The surface that this antibody Fv covered on its target, a VOC domain-containing protein, combined two helical stretches bearing charged side chains, a hydrophobic strand and the neighboring loops. All structures and binding outcomes described here were computed rather than measured.

The target sequence was: MRAKIALITVLTNKISKMKNFYTEVLGFTIKSETDGYIELVNEGVRFAICTRHIMADITDNHESFAEEHKGQAFELAFPCASAEDVKSTYHELVSKGAIPIKEPATMPWGQTTAFFADPEGNIHEIFAD

The starting Fv was: VH: QVQLVQSGAEVKKPGASVKVSCKASGYTFTDYIIHWVRQAPGQGLEWVGWIFPLLDLTFYAQKFRGRVTMTRDTSISTAYMELSRLRSDDTAVYYCARDHDEGFYIVMAYWGRGTLVTVSS VL: QAVLTQPPSVSGAPGQRVTISCTGSSSYNEAVFIVHWYQQLPGTAPKLLIYGSDNRASGVPDRFSGSKSGTSASLAITGLQAEDEADYYCQSYNVSLNGFVFGGGTQLTVL

Predicted structure:
Amino acid sequence: MRAKIALITVLTNKISKMKNFYTEVLGFTIKSETDGYIELVNEGVRFAICTRHIMADITDNHESFAEEHKGQAFELAFPCASAEDVKSTYHELVSKGAIPIKEPATMPWGQTTAFFADPEGNIHEIFAD
Amino acid sequence: QVQLVQSGAEVKKPGASVKVSCKASGYTFTDYIIHWVRQAPGQGLEWVGWIFPLLDLTFYAQKFRGRVTMTRDTSISTAYMELSRLRSDDTAVYYCARDHDEGFYIVMAYWGRGTLVTVSS
Amino acid sequence: QAVLTQPPSVSGAPGQRVTISCTGSSSYNEAVFIVHWYQQLPGTAPKLLIYGSDNRASGVPDRFSGSKSGTSASLAITGLQAEDEADYYCQSYNVSLNGFVFGGGTQLTVL
Repeated sequence: MRAKIALITVLTNKISKMKNFYTEVLGFTIKSETDGYIELVNEGVRFAICTRHIMADITDNHESFAEEHKGQAFELAFPCASAEDVKSTYHELVSKGAIPIKEPATMPWGQTTAFFADPEGNIHEIFAD
Repeated sequence: QVQLVQSGAEVKKPGASVKVSCKASGYTFTDYIIHWVRQAPGQGLEWVGWIFPLLDLTFYAQKFRGRVTMTRDTSISTAYMELSRLRSDDTAVYYCARDHDEGFYIVMAYWGRGTLVTVSS
Repeated sequence: QAVLTQPPSVSGAPGQRVTISCTGSSSYNEAVFIVHWYQQLPGTAPKLLIYGSDNRASGVPDRFSGSKSGTSASLAITGLQAEDEADYYCQSYNVSLNGFVFGGGTQLTVL
């Protein structure tokens, strides 16, 4: 099989708070919503938020969906138009309730990055080339 | 019903440390940020920092970095703030406060009664 | 330097309208200036009144309202009552301090 990522699903116990963050703070539009599952409009790959309870149910109550999550397994990266846009976007996100992780910094090769967390504590980045 | 019960008043000498506790009940402790805010006698509110118990993630006001440590014990739903190298101007009531249930802003929706810390020689 | 500036005091008679201002320093611009308001009755812990500049917290009467224009925010209290006599604080995130900050507080006296 030649694998392609068709869908990214962020898991949560705080569906309402995560919905509000991704729509009001990050600016996503809802494509569809059912109880415990929200698909957001995203080009290229489908993007959704899902309750851990639904994942537990469909995996015969696998215990890992009930455990407190520690550490980071992967991250999402959201593009900005320029280094100045990274700086202004970071400040706007944090002012709206994104959890500040690392302030904007320009790397020696020219890329500018900043890091924030969502209400579940997932650490993501904004960047510009 | 959200409740935040804080430890009792403390008297300390300059140079000592103090550890204030905040026991939470009425909600899932790990789901919400706990802020720490202080108020010196006759003065305004001053934000010290917060802890997100789920990730053991802390965020400190610049003024307190290097002197403050915020921790939690999830088995007893308790957050702690430790302030070291105490000075007389650290005399204040120290509040813990929980983030709110609604919206996406990080705010201080539910407050403890406060813990008076007196630093005197 | 103060990053959020409030008048030290305001006063009003019962039934009147009062406003309390909160002005952000030059470290703010309109996009990042988001203000939350807290009431502190004498001898008590603070209480959240307004968040996100204009949203009332649960259980707060509709005679309390918040607004923002540019880097200036206002808390308005209509139908002023004796129990509104308290200290009022604005609060925001500040980029230059990389942290949350309170204004100096405004003492409201009901005449």

Numbering is sequential along each chain and follows no antibody scheme. Each round was compared with the baseline, the best design up to that point.

The first round paired heavy Tyr105Gln with light Val32His. The tyrosine had rested on target Lys96, while the valine touched target His91 and Glu92 and hydrogen-bonded through its backbone to Ser95. The pair was predicted to leave the Fv binding about as tightly, and was not kept. Both replacements preserved the packing, and a backbone bond gained at Lys96 may have offset the one lost at Ser95.

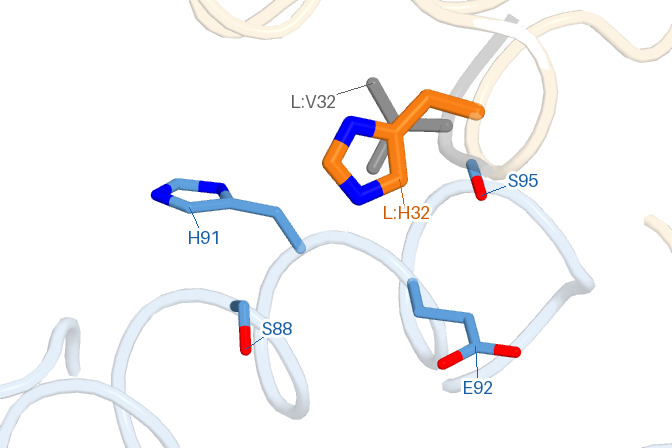
Light Val32His is shown near target His91, Glu92 and Ser95, with the old side chain gray, the new one orange and target residues blue. In every panel, a dashed line is a polar contact in that particular model; the text follows the consensus of the predictions, so the two can differ.

The second round tested heavy Phe59Leu, replacing a ring that lay against target Pro100. This mutation was expected to leave the complex about as stable, so the baseline stood. Leucine only grazed Pro100, suggesting that the ring was dispensable or that new packing elsewhere, on target Ile99 and Lys87, compensated.

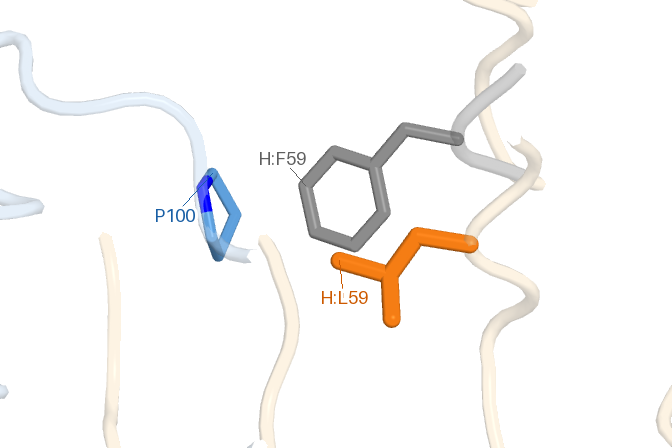
Heavy Phe59Leu is shown beside target Pro100.

In the third round, light Tyr93Thr and Asn98His altered residues that had, respectively, contacted target Val94 and Ser95 and hydrogen-bonded to target Glu103. The predicted outcome was no real change in binding, and neither was retained. Threonine reached only Ser95, while histidine lay against target Tyr90 and Glu103, so gains and losses may have balanced.

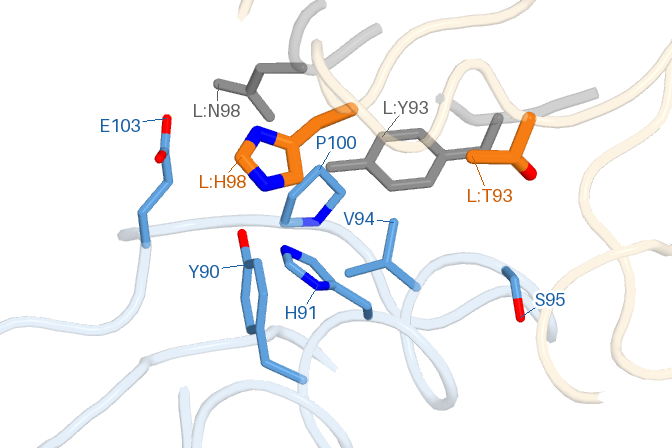
Light Tyr93Thr and Asn98His are shown with target Tyr90, Val94, Ser95 and Glu103.

The fourth round introduced heavy Phe104Pro in CDR-H3, where phenylalanine had met Asn20, Glu24 and Val25 of a target helix. With this mutation, predicted affinity rose sharply, and the variant became the baseline. Proline kept those contacts and added target Phe21, while heavy Ile33 reached target Ile99. A compact residue probably fitted against the helix more comfortably than a bulky aromatic ring.

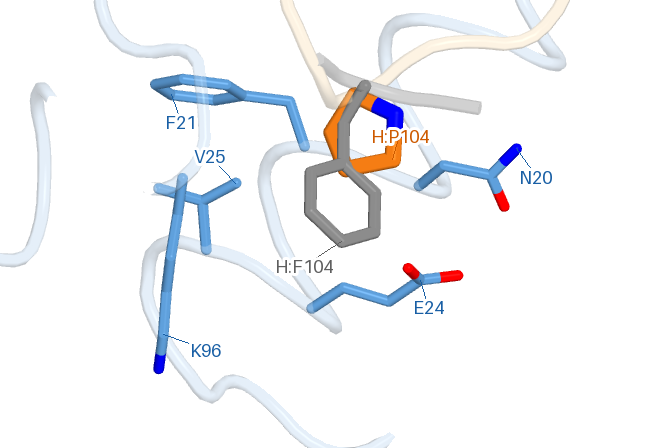
Heavy Phe104Pro is shown against target Asn20, Phe21, Glu24 and Val25.

The fifth round combined the reversal, heavy Pro104Phe, with heavy Leu54Lys and light Ile34Val. The leucine had touched target Glu68, and the isoleucine target Ser95 and Lys96. Against the baseline, the computed result was negative for binding, and the set was dropped. Lysine formed a salt bridge with target Glu120, but phenylalanine lost target Phe21 and valine scarcely reached Ser95. Given the preceding round, the restored ring probably contributed to the decline.

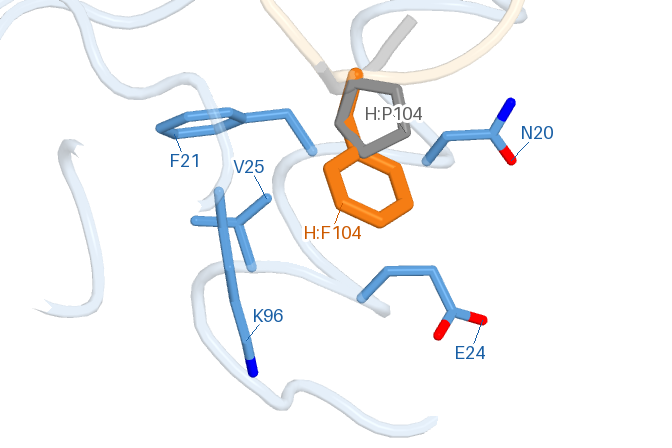
Heavy Pro104Phe is shown with target Asn20, Phe21, Glu24, Val25 and Lys96.

The sixth round examined heavy Leu54Arg, Leu55His and Tyr105Leu. Leu54 had contacted target Glu68, Leu55 had brushed target Ile101 and Gly121, and Tyr105 had leaned on target Lys96. Modelled binding was greatly diminished, and the baseline stayed. Arginine and histidine both engaged target Glu120, and leucine still met Lys96, but heavy Trp50 lost target Pro100. The arginine also approached target Lys14 and Arg52, making charge repulsion one possible cause.

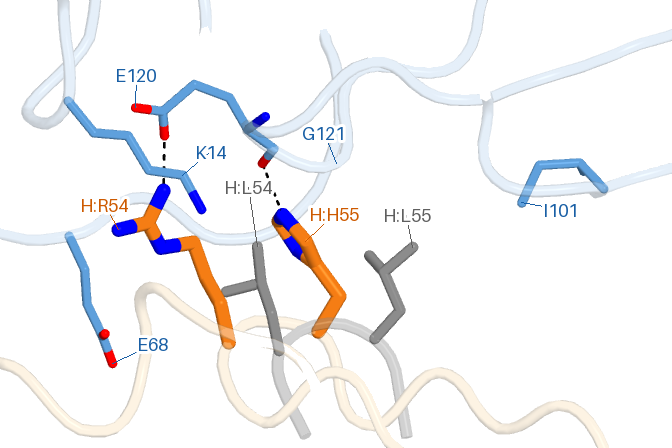
Heavy Leu54Arg and Leu55His are shown among target Lys14, Glu68, Glu120 and Gly121.

In the seventh round, heavy Pro104Asn replaced the proline lying on target Asn20, Phe21, Glu24 and Val25. The Fv was predicted to bind less tightly, so proline remained. Asparagine hydrogen-bonded to the Asn20 backbone but gave up Glu24, and the salt bridge between heavy Asp99 and target Lys17 disappeared. The new polar bond apparently did not repay the disturbance to the rest of the loop.

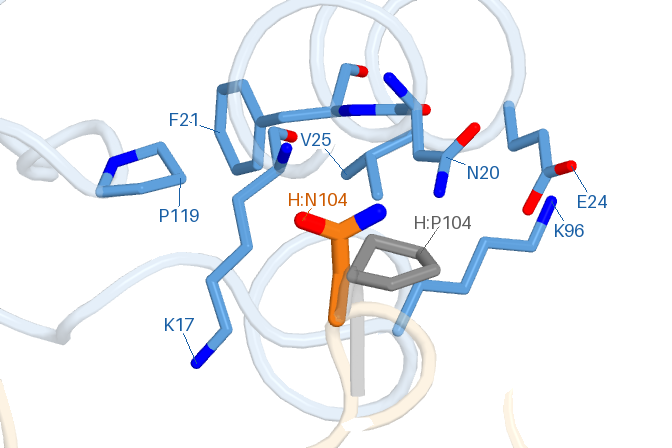
Heavy Pro104Asn is shown near target Lys17, Asn20, Phe21, Glu24 and Val25.

The eighth round joined heavy Leu54Lys, at the contact with target Glu68, to heavy Asp99Glu, at the salt bridge with target Lys17. Together they were expected to strengthen the complex considerably, and both entered the baseline. Glutamate preserved the bridge, while lysine paired with the charge of target Glu120 and hydrogen-bonded to its backbone. That anchoring plausibly outweighed the nearby positive charge of target Lys14, although neither mutation was tested alone.

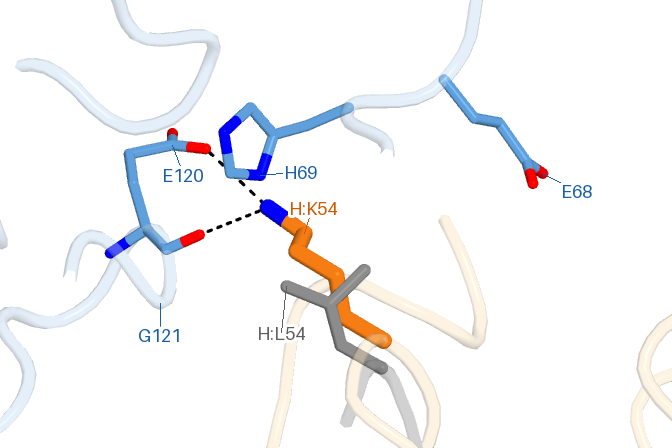
Heavy Leu54Lys is shown with target Glu68 and Glu120.

The ninth round brought together heavy Pro104Leu and light Asn98Arg. In this baseline the proline touched target Asn20, Glu24 and Val25, and the asparagine hydrogen-bonded to target Glu103. The predicted outcome was a large loss of binding, and both were discarded. Although arginine made a salt bridge with Glu103, leucine shifted to target Phe21 and Gly97, and heavy Ile106 and light Ile34 each lost packing. The larger side chain may have displaced CDR-H3.

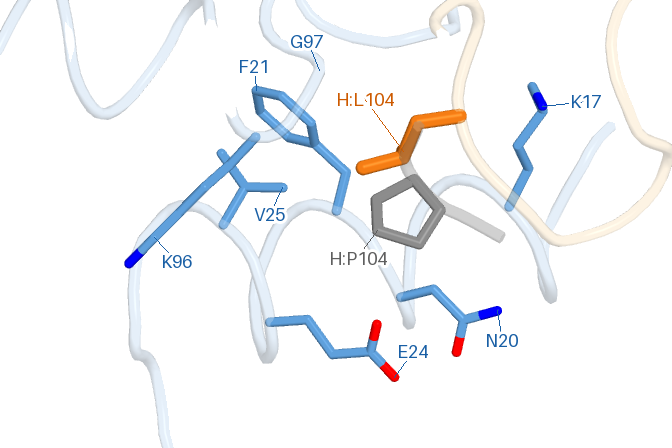
Heavy Pro104Leu is shown among target Asn20, Phe21, Glu24, Val25 and Gly97.

The tenth round changed the same helix-facing proline by itself, through heavy Pro104Lys. With lysine there, predicted affinity fell steeply, and the baseline was unchanged. A salt bridge formed with target Glu24, but packing on Asn20 and Val25 vanished, as did backbone hydrogen bonds from the heavy chain to target Lys14 and Lys17. Complementary charge seemed unable to compensate for so long a side chain.

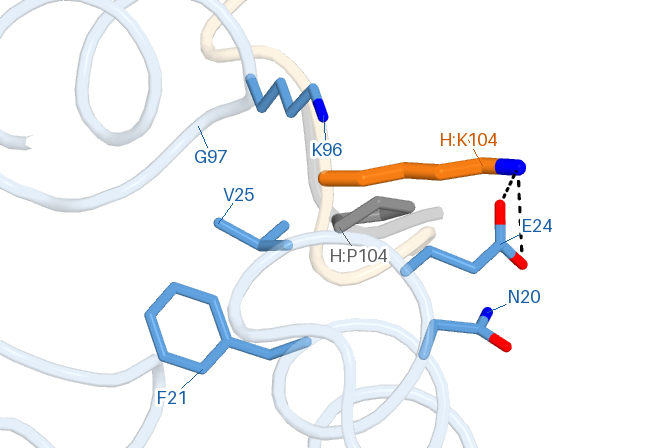
Heavy Pro104Lys is shown beside target Asn20, Glu24 and Val25.

The eleventh round comprised heavy Tyr32Phe, Leu55Ser and His100Gln, at residues that had engaged target Lys14, Gly121 and Lys17, respectively. Relative to the baseline, the computed effect on binding was strongly negative, and none was adopted. Glutamine kept the backbone bond to Lys17, but phenylalanine only skimmed the two lysines and serine made no lasting contact. Lost packing at either of those two positions could have been responsible.

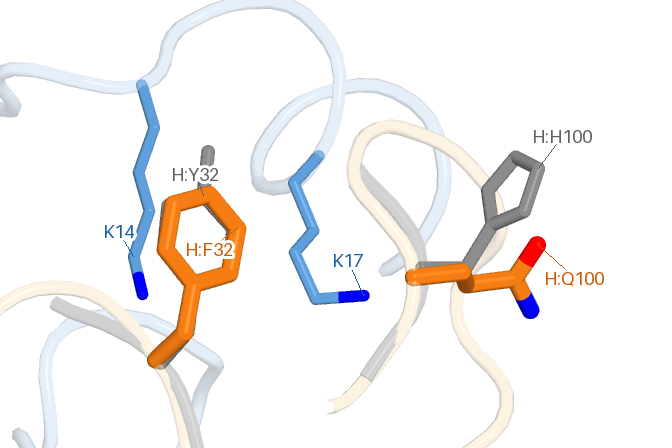
Heavy Tyr32Phe and His100Gln are shown with target Lys14 and Lys17.

The twelfth round examined heavy Leu55Trp alone, where leucine had covered target Gly121. Predicted binding was markedly reduced, so leucine stayed. Tryptophan retained Gly121 and reached target Lys70, but heavy Ile106 parted from target Ile99, and light Asn98 from target Glu103. The large indole may have won its local contact by shifting the wider interface.

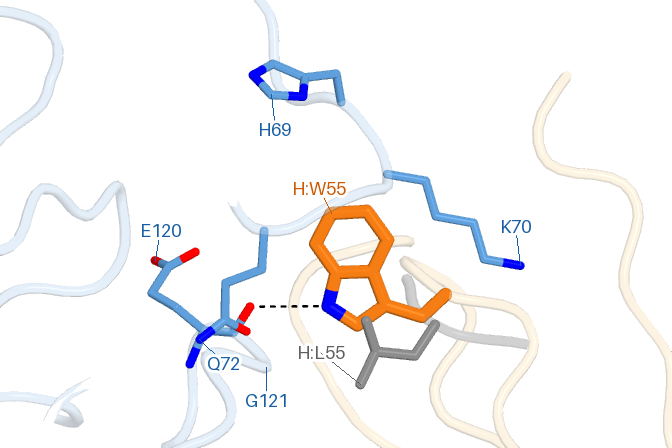
Heavy Leu55Trp is shown near target Lys70 and Gly121.

In the thirteenth round, heavy Tyr105Arg replaced the ring resting on target Lys96. The mutation was predicted to leave the Fv binding far less tightly and was set aside. No reliable bound arrangement emerged, so contacts could not explain the result. Repulsion from Lys96 was conceivable, since neutral glutamine had been tolerated in the first round.

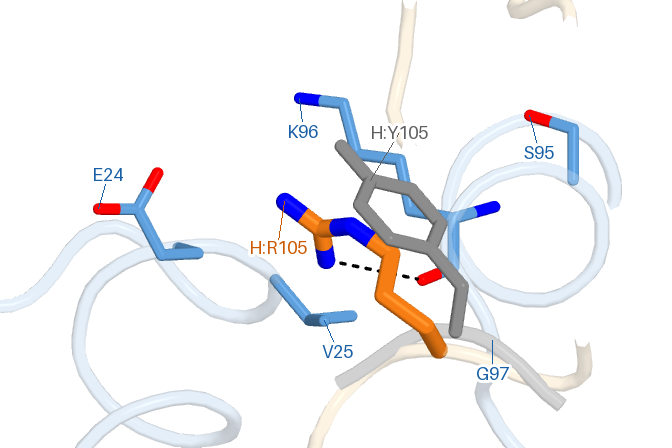
Heavy Tyr105Arg is shown with target Ser95, Lys96 and Gly97.

The fourteenth round combined heavy Leu57Val, Pro104Ala and Ile106His. The leucine had lain loosely over the target strand from Ile99 to Ile101, the proline on target Asn20, Glu24 and Val25, and the isoleucine on target Gly97 and Ile99. The combination was expected to strengthen the complex and became the baseline. Valine settled on Ile101, alanine kept only Glu24, and histidine hydrogen-bonded to the target backbone at Gly97 and Ala98. Heavy Tyr105 also gained a backbone bond with target Lys96. These bonds may have outweighed the reduced helix contact, though no single mutation could be credited.

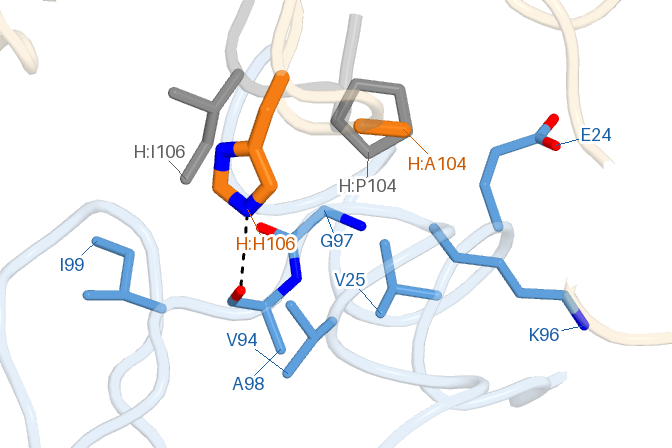
Heavy Pro104Ala and Ile106His are shown with target Glu24, Gly97, Ala98 and Ile99.

The fifteenth round tested heavy Ala104Pro, His106Pro and Met108Ala. Ala104 had touched target Glu24 and His106 had bonded to target Gly97 and Ala98, whereas Met108 had no stable contact. The modelled outcome was a large loss of binding, and the baseline held. Pro104 regained target Asn20 and Val25, Ala108 stayed out of contact, and Pro106 lacked the histidine's hydrogen bonds. Since proline had served well at 104 earlier, the lost bonds or an altered loop shape seemed likelier causes.

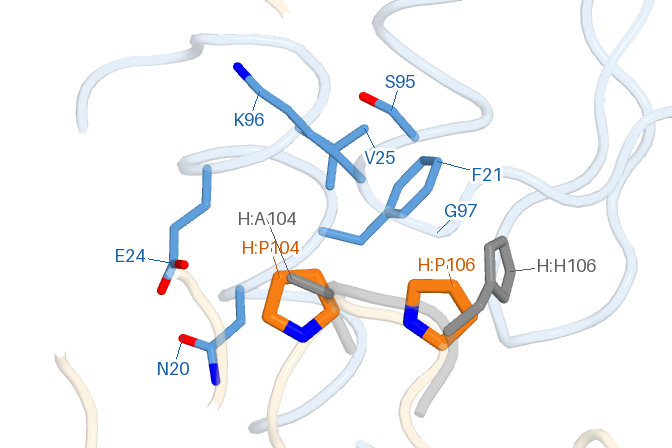
Heavy Ala104Pro and His106Pro are shown near target Asn20, Glu24, Val25 and Gly97.

The sixteenth round grouped heavy His106Gly, at the same backbone-binding histidine, with light Tyr28Phe and Val95Pro. The tyrosine had made no persistent contact, while the valine had met target His91. With these mutations, predicted affinity dropped sharply, and they were not carried forward. None of the new residues held on to the target, so the loss of the histidine's bonds, the valine's packing or both probably mattered.

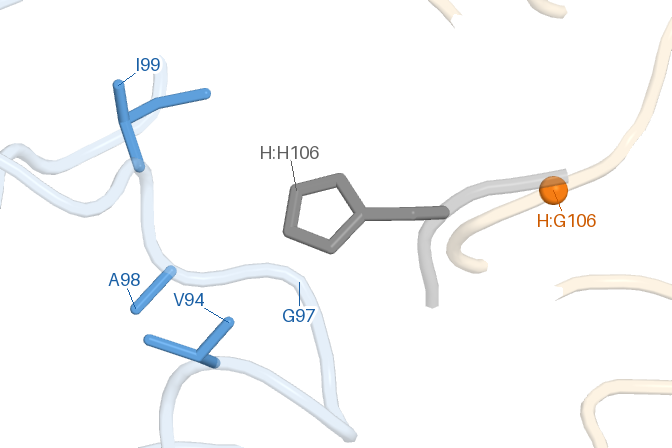
Heavy His106Gly is shown beside target Gly97, Ala98 and Ile99.

The best design overall came from the fourteenth round. It differed from the start by heavy Leu54Lys, Leu57Val, Asp99Glu, Phe104Ala and Ile106His, and was predicted to bind far better, with a confidently modelled interface.

Its sequence was: VH: QVQLVQSGAEVKKPGASVKVSCKASGYTFTDYIIHWVRQAPGQGLEWVGWIFPKLDVTFYAQKFRGRVTMTRDTSISTAYMELSRLRSDDTAVYYCAREHDEGAYHVMAYWGRGTLVTVSS VL: QAVLTQPPSVSGAPGQRVTISCTGSSSYNEAVFIVHWYQQLPGTAPKLLIYGSDNRASGVPDRFSGSKSGTSASLAITGLQAEDEADYYCQSYNVSLNGFVFGGGTQLTVL

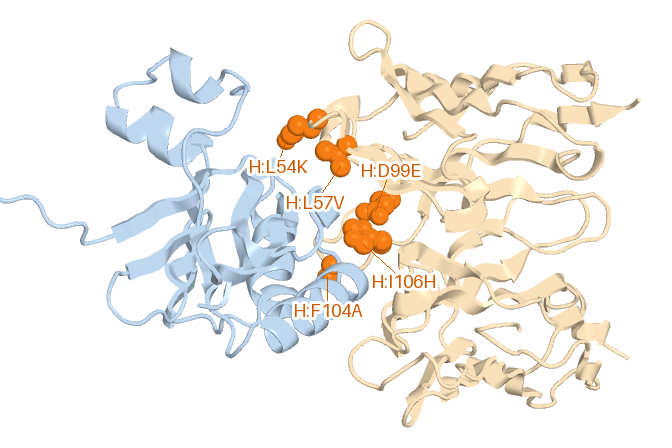
The whole final complex is shown with the target pale blue, the Fv pale orange and the side chains that differ from the start as orange spheres.

Taken together, the predictions favored a compact, nonpolar residue, proline or alanine, at heavy 104 against the target helix around Glu24. Within combinations, they favored a histidine at heavy 106 bonding to the backbone of target Gly97 and Ala98, and a lysine at heavy 54 pairing with target Glu120. Hydrophobic heavy Ile33, Trp50, Phe52 and Val57 covered the target strand from Ile99 to Ile101, and a medium-sized leucine at heavy 55 suited target Gly121. Tyrosines at heavy 32 and 105 lay against target lysines, while light Val32, Ile34 and Val95 supplied aliphatic packing along the target helix from His91 to Lys96.

The predictions disfavored bulky or polar residues at heavy 104, tryptophan at heavy 55, arginine at heavy 105 and combinations that removed heavy His106. They also went against a new salt bridge or hydrogen bond when it came at the expense of the surrounding fit.